The target is the iron donor protein CyaY from Alphaproteobacteria: MNNFKEAANKTLNQIFDMVEKNYEFLEVDFEDENLKIEKDEKVFIVSVHNPTSQIWLSSPISGAHHFELINNTNDWIGTRDKNLNLIKVLEMELGSLK

The starting binder is an antibody Fv: VH: QVQLQESGGGLVQPRGSLKLSCAASGFDFGDYDMNWVRQAPGKGLEWVARILEAKALGATYYADSVRDRFTISRDDSQSMLYLQMNNLKTEDTGIYYCVRKKFSDPVHYWGQGTTLTVSS VL: DIQLTQSPSSLAVSAGEKVTMNCKSSQNLLFSAKGRNYLAWYRQKPGQSPKLLIYWGSTRESGVPDRFTGSGSGTDFTLTISSVQAEDLAVYYCKQTLSPSTFGGGTKLEIK

Here is the predicted structure of the unmutated complex.
Amino acid sequence: MNNFKEAANKTLNQIFDMVEKNYEFLEVDFEDENLKIEKDEKVFIVSVHNPTSQIWLSSPISGAHHFELINNTNDWIGTRDKNLNLIKVLEMELGSLK
Amino acid sequence: QVQLQESGGGLVQPRGSLKLSCAASGFDFGDYDMNWVRQAPGKGLEWVARILEAKALGATYYADSVRDRFTISRDDSQSMLYLQMNNLKTEDTGIYYCVRKKFSDPVHYWGQGTTLTVSS
Amino acid sequence: DIQLTQSPSSLAVSAGEKVTMNCKSSQNLLFSAKGRNYLAWYRQKPGQSPKLLIYWGSTRESGVPDRFTGSGSGTDFTLTISSVQAEDLAVYYCKQTLSPSTFGGGTKLEIK
């Protein structure tokens, strides 16, 4: 059983809900394991990267980030900076667009 | 009118290389995701690769069957989509379609296809 | 990978008959946050590129005749042609877009 795909899909659903509920000024949609969050010329992509079992974030603010799942939890931590949490990075950066 | 015109198909030996092109017109090419979809003779359709619109920094995605052998790319100034195919296998034989897609828009525009044959 | 299984693999009917074909997904195609089924139906006539008929499970694309109906949700989807016409000779594919896009194997429709 590969818990990565289950956790990744759950996380993308949670991010979708978060953006719709808390960031109504943003457009959000989902397709092909990619979430697109958009305002004008600023586009965030949150994608499932199956070959590495990671979630990847493409941010117009902070660039590319790779996150790995910790201990079969829903916690996604930066592979290059273990202090980065996917949800917290998104909340900070999307909040800055208000 | 939206138009997509594929070219560059042909006959190639196994382990060979070939580059497909797709010329696009009638729309703002950079605003769209582009895809390659293939169809083996007498078989169904198989998605091959996707490259996202310019605003998404041209992120690319590949089917497992072609990962590390194929490279999708685009030139937005010339409205061109490409597929570089290396280490070709007989199972890569088929018609290759260029497909325009807007993210989460169900409407797809398909080219006419170009034929690749990989044979000894 | 999400697998799509289409049935039957082929069928032949007379013009005017009702046709039903099925697409079964190995995973639920309903994206719960959006409430959308990521399933489409395409028709590919001989020698032509595929053409979209139905998207999001049941929404008919513009210009598609009323005789084409998509139904179902989750893992089980159906394309129905209420009165088959000669021009409906084609292979019909389902396609999912919830994860990296995959197509079903197709249902070949022949007119007797």

The site spans a helix bearing Asn9, Leu12, Asn13, Phe16 and Asp17, and the strands and loops from Asp29 to Ser47. It is largely acidic, with Asp29, Glu31, Asp32 and Glu33 close to Phe30, and Lys36 and Glu38 further along. Binder residues always carry VH or VL here, and unlabelled residues are the target's. Numbering is sequential along each chain, not by an antibody scheme. All structures and binding effects are computed, and none is measured. Each trial alters the parent sequence, meaning the best design so far.

Trial 1 puts asparagine in place of VL Ser101, a CDR-L3 residue that hydrogen-bonds to Asp32. Effect on affinity: essentially none expected. Asparagine makes the same bond, so either small polar donor seems to suit this carboxylate. The parent sequence keeps serine.

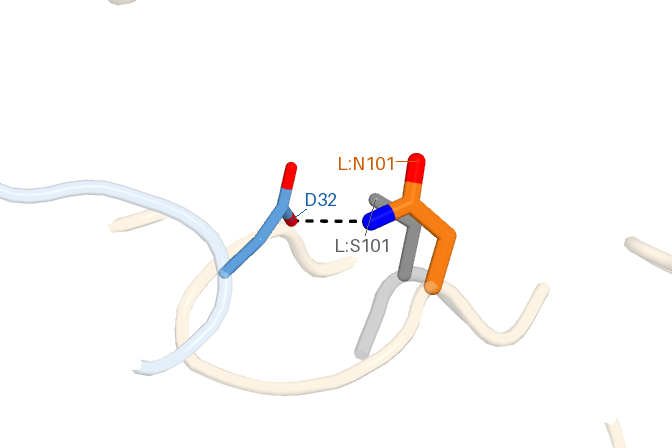
Asparagine in place of VL Ser101 beside Asp32, with the old side chain gray, the new one orange and the target blue. Dashes in these pictures mark polar contacts in a single prediction; the description keeps to bonds found in a majority of the models.

Trial 2 puts leucine in place of VH Phe103, whose ring in CDR-H3 lies against Asp29, Phe30, Glu31, Asn34 and Lys36. My read on the prediction: no real difference. Leucine covers the same patch except for Asn34, while VH Tyr61 shifts from Asn34 to a hydrogen bond with Ser47. Hydrophobic bulk may matter more here than aromaticity. Phenylalanine stays.

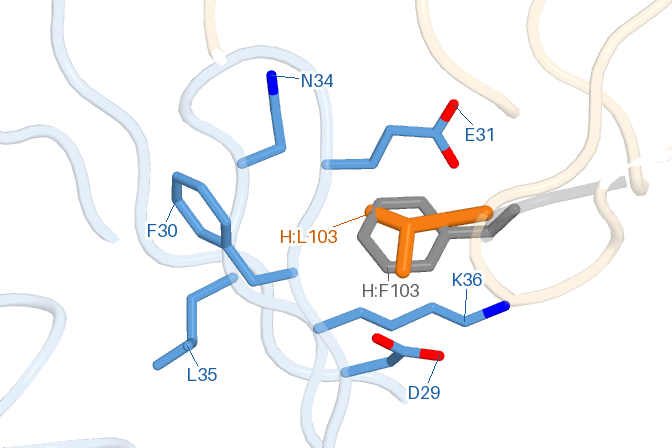
Leucine in place of VH Phe103, with Asp29, Phe30, Glu31, Asn34, Leu35 and Lys36.

Trial 3 combines tyrosine in place of VL Phe31 with arginine in place of VL Ser99. The phenylalanine, in CDR-L1, rests on Asn13, Phe16 and Phe30, and the serine, in CDR-L3, meets Glu33. Here is what the pair does to this binder: it lowers predicted affinity. The variant cannot be placed reliably on the target, so no contacts explain the loss and neither change can be singled out. Both are dropped.

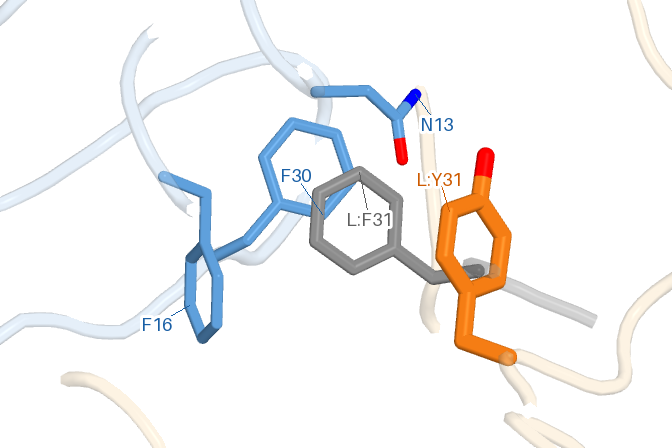
Tyrosine in place of VL Phe31, overlaid on the parent's pose near Asn13, Phe16 and Phe30.

Trial 4 puts glycine in place of VH Ser104 in CDR-H3. The serine sits against Asp29 and hydrogen-bonds to it, while its backbone bonds to Glu31. This entry is strongly favorable for predicted binding. Glycine keeps only the backbone bond, and the salt bridge from VL Arg36 to Asp29 also goes, so the contacts do not explain the gain. Perhaps glycine relieves crowding or lets the loop adopt an easier backbone shape. It joins the parent sequence.

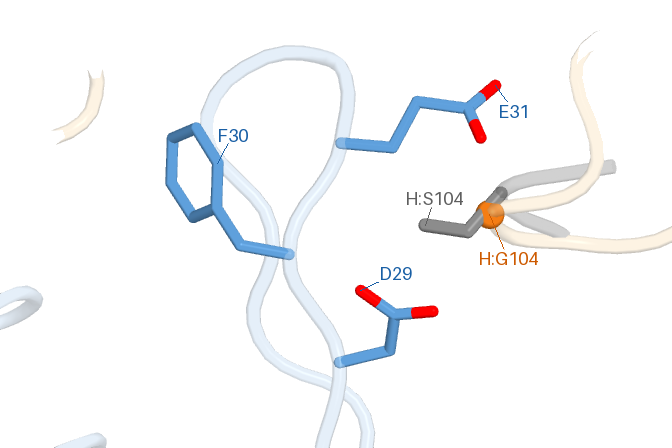
Glycine in place of VH Ser104, with Asp29, Phe30 and Glu31.

Trial 5 puts tyrosine in place of VH Glu53, a CDR-H2 residue that forms a salt bridge with Lys36 but also lies near the like charge of Glu38. Predicted effect on affinity: detrimental. Tyrosine only grazes Lys36 and Val43, and nearby VH Lys55 loses its bond to the Asp40 backbone and its packing against Glu41. The salt bridge is probably worth more than relief from the repulsion. Glutamate stays.

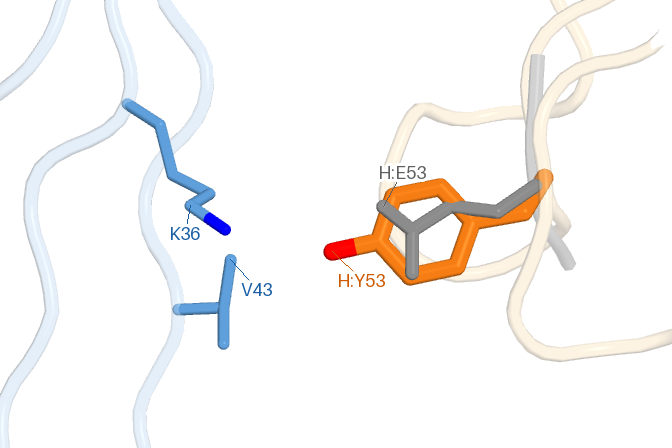
Tyrosine in place of VH Glu53 near Lys36 and Val43, with the parent overlaid on the new pose.

Trial 6 puts proline in place of VL Leu98 in CDR-L3. The leucine leans on Phe30, and its backbone hydrogen-bonds to the backbones of Asp32 and Glu33. My read: a large loss in predicted affinity. No dependable bound arrangement emerges. Proline lacks an amide hydrogen and restricts the main chain, so it plausibly disrupts that backbone pairing. The change is discarded.

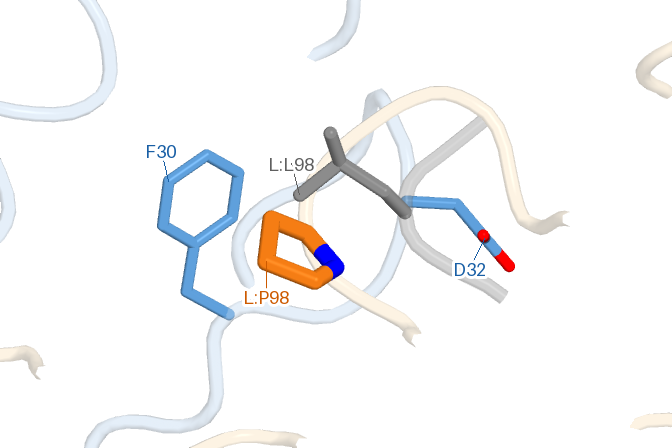
Proline in place of VL Leu98, with Phe30 and Asp32.

Trial 7 puts glycine in place of both VH Leu52 and VL Ala33. The leucine, in CDR-H2, just brushes Ile45. The alanine, in CDR-L1, nestles against Asn13 and Phe16 and bonds to Asn13 through its backbone. What the pair does in the model is probably to lower affinity. VH Gly52 has no stable contact, and VL Gly33 only skims Phe16 and Glu20. VL Arg36 regains its salt bridge with Asp29, but VH Arg50 loses its own with Asp32. Reduced packing and looser loops could be responsible, though the changes cannot be separated. Neither is kept.

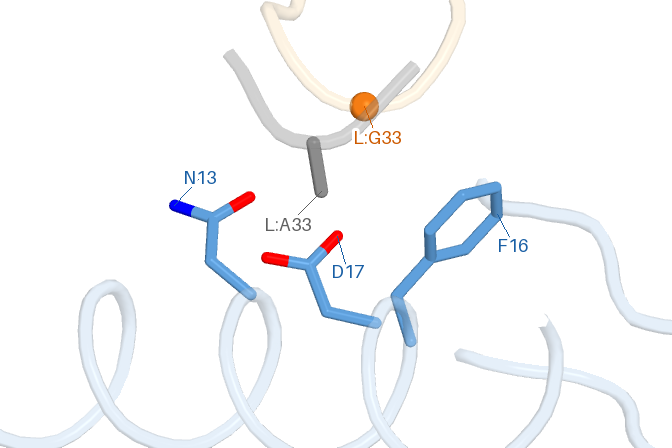
Glycine in place of VL Ala33, with Asn13, Phe16 and Asp17.

Trial 8 pairs glutamate in place of VL Phe31 with methionine in place of VL Ser99. The ring contacts Asn13, Phe16 and Phe30, and the serine contacts Glu33. The computed effect for this entry is strongly unfavorable for binding. The pose is too uncertain to read. A carboxylate seems a poor match for an aromatic patch on an acidic surface, but the methionine may also contribute. The parent sequence stands.

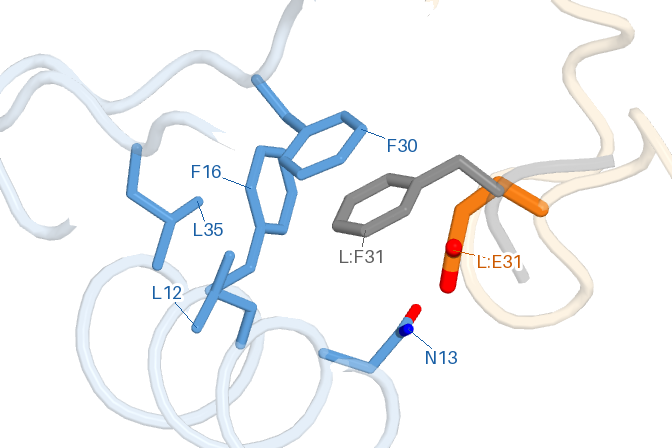
Glutamate in place of VL Phe31, overlaid on the parent's pose near Leu12, Asn13, Phe16, Phe30 and Leu35.

Trial 9 puts tyrosine in place of VL Leu98, which touches Phe30 and pairs with the backbone of Asp32 and Glu33. Expected effect on affinity: beneficial. Tyrosine retains the Phe30 contact and the backbone bond to Glu33, and adds a hydrogen bond to Asn9. Elsewhere VL Phe31 reaches Leu12, VL Arg36 bridges to Asp29 and VH Tyr61 bonds to Ser47, although VH Lys55 gives up contacts at Asp40 and Glu41. The likely advantage is a side chain that can lie on the strand while extending a hydroxyl to the helix. It is carried forward.

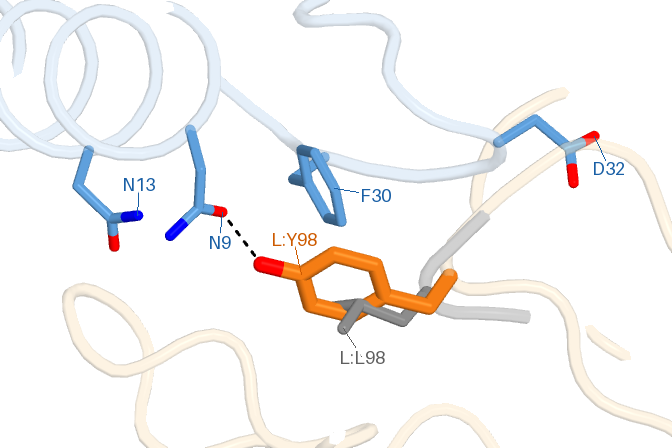
Tyrosine in place of VL Leu98, with Asn9, Asn13, Phe30 and Asp32.

Trial 10 puts glutamine in place of VH Glu53, the salt-bridge partner of Lys36. I read this one as a large predicted loss in affinity. Glutamine settles against Ile45 instead, and VH Tyr61 loses its hydrogen bond to Asn34. Glutamine has nearly the shape of glutamate without the charge, so this result and the earlier tyrosine both suggest that the negative charge is what counts. Glutamate remains.

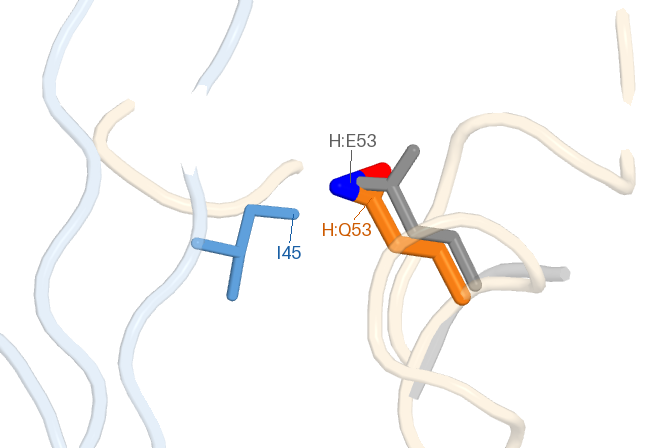
Glutamine in place of VH Glu53 near Ile45, with the parent overlaid on the new pose.

Trial 11 combines arginine in place of VL Tyr38 with phenylalanine in place of VL Tyr98. The first tyrosine, in CDR-L1, bonds to the Phe30 backbone and lies along Phe30 and Glu31. The second engages Asn9, Phe30 and the Glu33 backbone. Here is what they do together: they sharply lower modelled affinity. Arginine keeps the backbone bond and the Glu31 contact but no longer packs against Phe30. Phenylalanine, with no hydroxyl for Asn9, makes only glancing contact with Asp32 and Glu33. Weaker packing around Phe30 from either change could explain the loss, which new hydrogen bonds from VL Ser99 and VL Ser101 do not offset. Both changes are dropped.

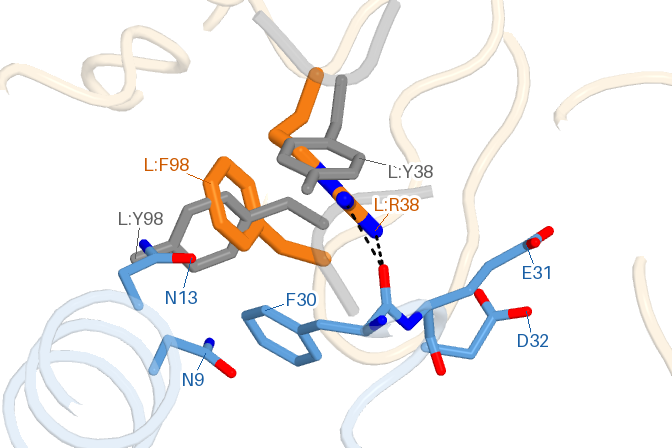
Phenylalanine in place of VL Tyr98 and arginine in place of VL Tyr38 near Asn9, Asn13, Phe30, Glu31 and Asp32, with the parent overlaid on the new pose.

Trial 12 puts isoleucine in place of VL Tyr38, which covers Phe30 and Glu31 and bonds to the Phe30 backbone. The entry is unfavorable for predicted binding. Isoleucine still touches Phe30 but loses the hydrogen bond and Glu31, and several salt bridges rearrange elsewhere. Hydrophobic contact alone appears insufficient where tyrosine offers both a flat ring and a donor. Tyrosine stays.

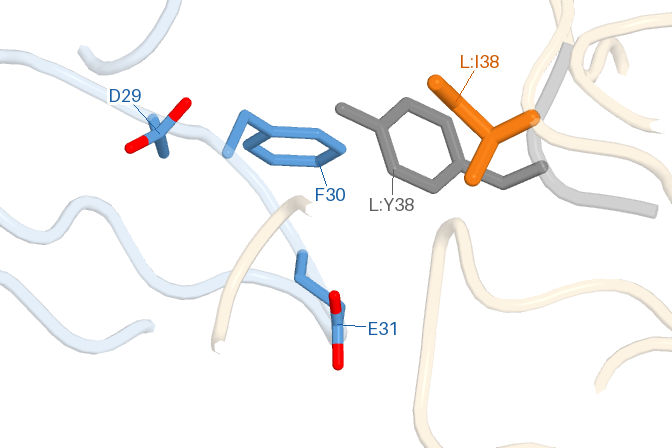
Isoleucine in place of VL Tyr38, with Asp29, Phe30 and Glu31.

Trial 13 puts tryptophan in place of VL Tyr98, which rests on Phe30 and bonds to Asn9 and the Glu33 backbone. Computed effect on affinity: strongly detrimental. Tryptophan contacts Phe30 and pairs with the backbone of Asp32 and Glu33, but meets Asn9 without a hydrogen bond. The missing bond and the larger ring may both cost something, though so much is retained that the contacts hardly account for the size of the loss. The change is not kept.

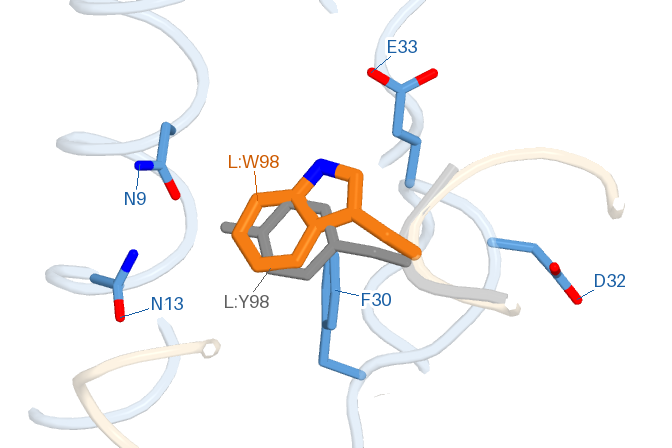
Tryptophan in place of VL Tyr98, with Asn9, Asn13, Phe30, Asp32 and Glu33.

Trial 14 pairs lysine in place of VH Leu57 with tyrosine in place of VL Phe31. The leucine, in CDR-H2, scarcely reaches Ser58, while the phenylalanine sits among Leu12, Asn13, Phe16 and Phe30. My read on the pair: a predicted loss in affinity. Lysine is just as peripheral as leucine. Tyrosine gains a hydrogen bond to Asn13 but leaves Leu12, and VL Tyr98 loses its bond to Asn9. The added hydroxyl may disturb a snug hydrophobic fit. That would agree with trial 3, but neither trial tests it alone. The parent sequence is unchanged.

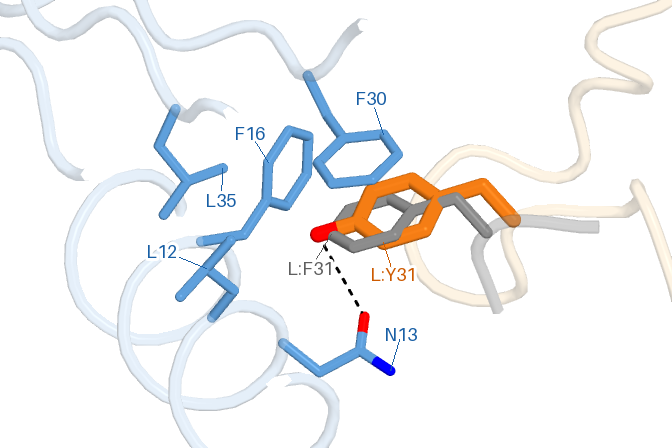
Tyrosine in place of VL Phe31, with Leu12, Asn13, Phe16, Phe30 and Leu35.

Trial 15 puts lysine in place of VL Ser99, which lies against Glu33. Here is what that does to the binder: it greatly lowers predicted affinity. Lysine keeps the contact and forms a salt bridge with Glu33, but it also comes close to the target's Lys5. Repulsion, or the cost of fitting a long side chain here, may outweigh the new pairing. The losing variants with arginine and methionine at this position are consistent with a size limit, although each carries another change. Lysine is dropped.

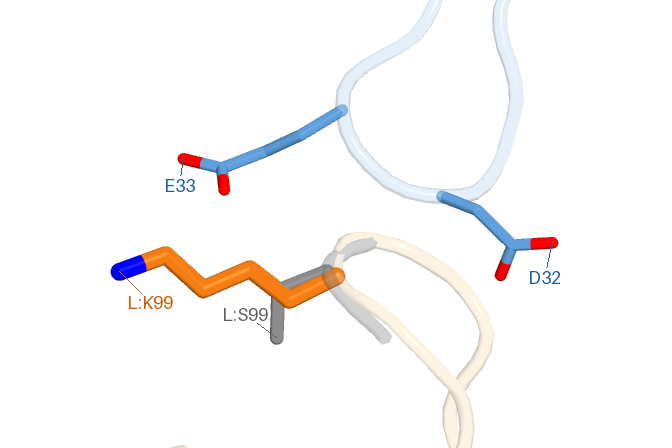
Lysine in place of VL Ser99, with Asp32 and Glu33.

Trial 16 combines methionine in place of VH Leu52 with glycine in place of VL Ser99. The leucine lightly touches Asn34 and Ile45, and the serine sits against Glu33. This entry is predicted to be favorable for binding. Methionine only brushes Ile45, and glycine only brushes Asp32 and Glu33. VH Lys55 regains its bond to the Asp40 backbone, and VH Lys102 is no longer near the like charge of Lys36, while VH Arg50 loses some packing against Asp32. The direct contacts explain little. Small loop adjustments may be the cause, and neither change can take the credit alone. Both are kept.

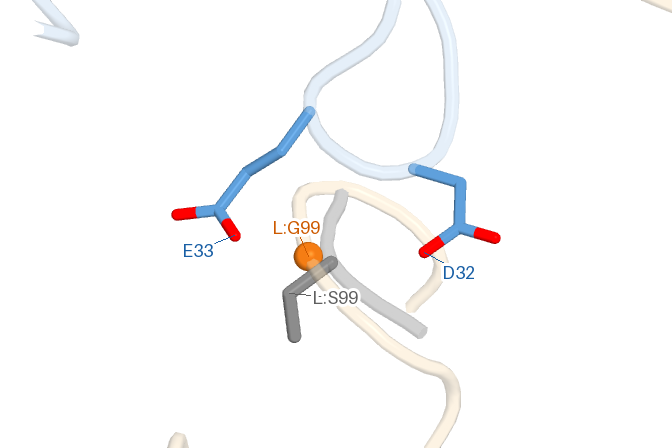
Glycine in place of VL Ser99, with Asp32 and Glu33.

The best design overall carries VH Met52, VH Gly104, VL Tyr98 and VL Gly99. Its modelled interface is confident, and it is predicted to bind far better than the start.

Its sequence: VH: QVQLQESGGGLVQPRGSLKLSCAASGFDFGDYDMNWVRQAPGKGLEWVARIMEAKALGATYYADSVRDRFTISRDDSQSMLYLQMNNLKTEDTGIYYCVRKKFGDPVHYWGQGTTLTVSS VL: DIQLTQSPSSLAVSAGEKVTMNCKSSQNLLFSAKGRNYLAWYRQKPGQSPKLLIYWGSTRESGVPDRFTGSGSGTDFTLTISSVQAEDLAVYYCKQTYGPSTFGGGTKLEIK

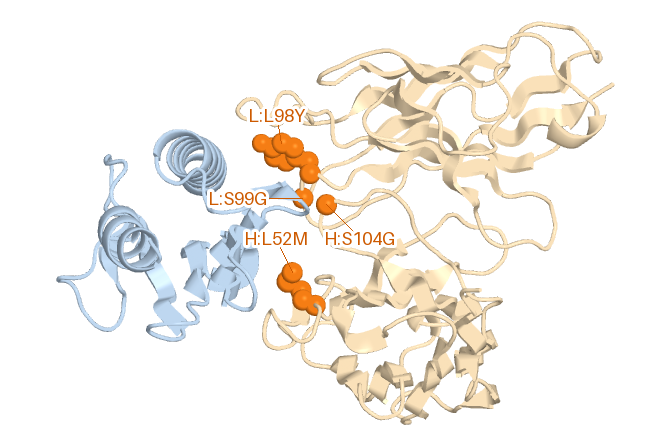
The whole final complex, with the target pale blue, the binder pale orange and the side chains that differ from the start as orange spheres.

Against this target, the predictions favor aromatic packing around Phe30 with well-placed hydrogen bonds. That means phenylalanine at VL 31 against Leu12, Asn13 and Phe16, tyrosine at VL 38 bonding to the Phe30 backbone, and tyrosine at VL 98 reaching Asn9. VH 103 covers the adjoining strand surface, where phenylalanine and leucine serve about equally. Backbone bonds also carry the interface, from CDR-L3 to Asp32 and Glu33, from VH 104 to Glu31, and from CDR-L1 to Asn13. Glycine is strongly favored over serine at VH 104, whereas glycine at VL 99 and methionine at VH 52 are supported only as a pair.

The predictions also favor charges matched to their immediate neighbors. VH Arg50, VH Lys55, VH Lys101, VL Lys34 and VL Arg36 pair with the target's carboxylates, yet VH 53 does best with a negative charge facing Lys36. The changes to avoid are a neutral residue at VH 53, lysine at VL 99, proline or tryptophan at VL 98, and isoleucine at VL 38. On the weaker evidence of paired changes, more polar residues at VL 31 are also disfavored.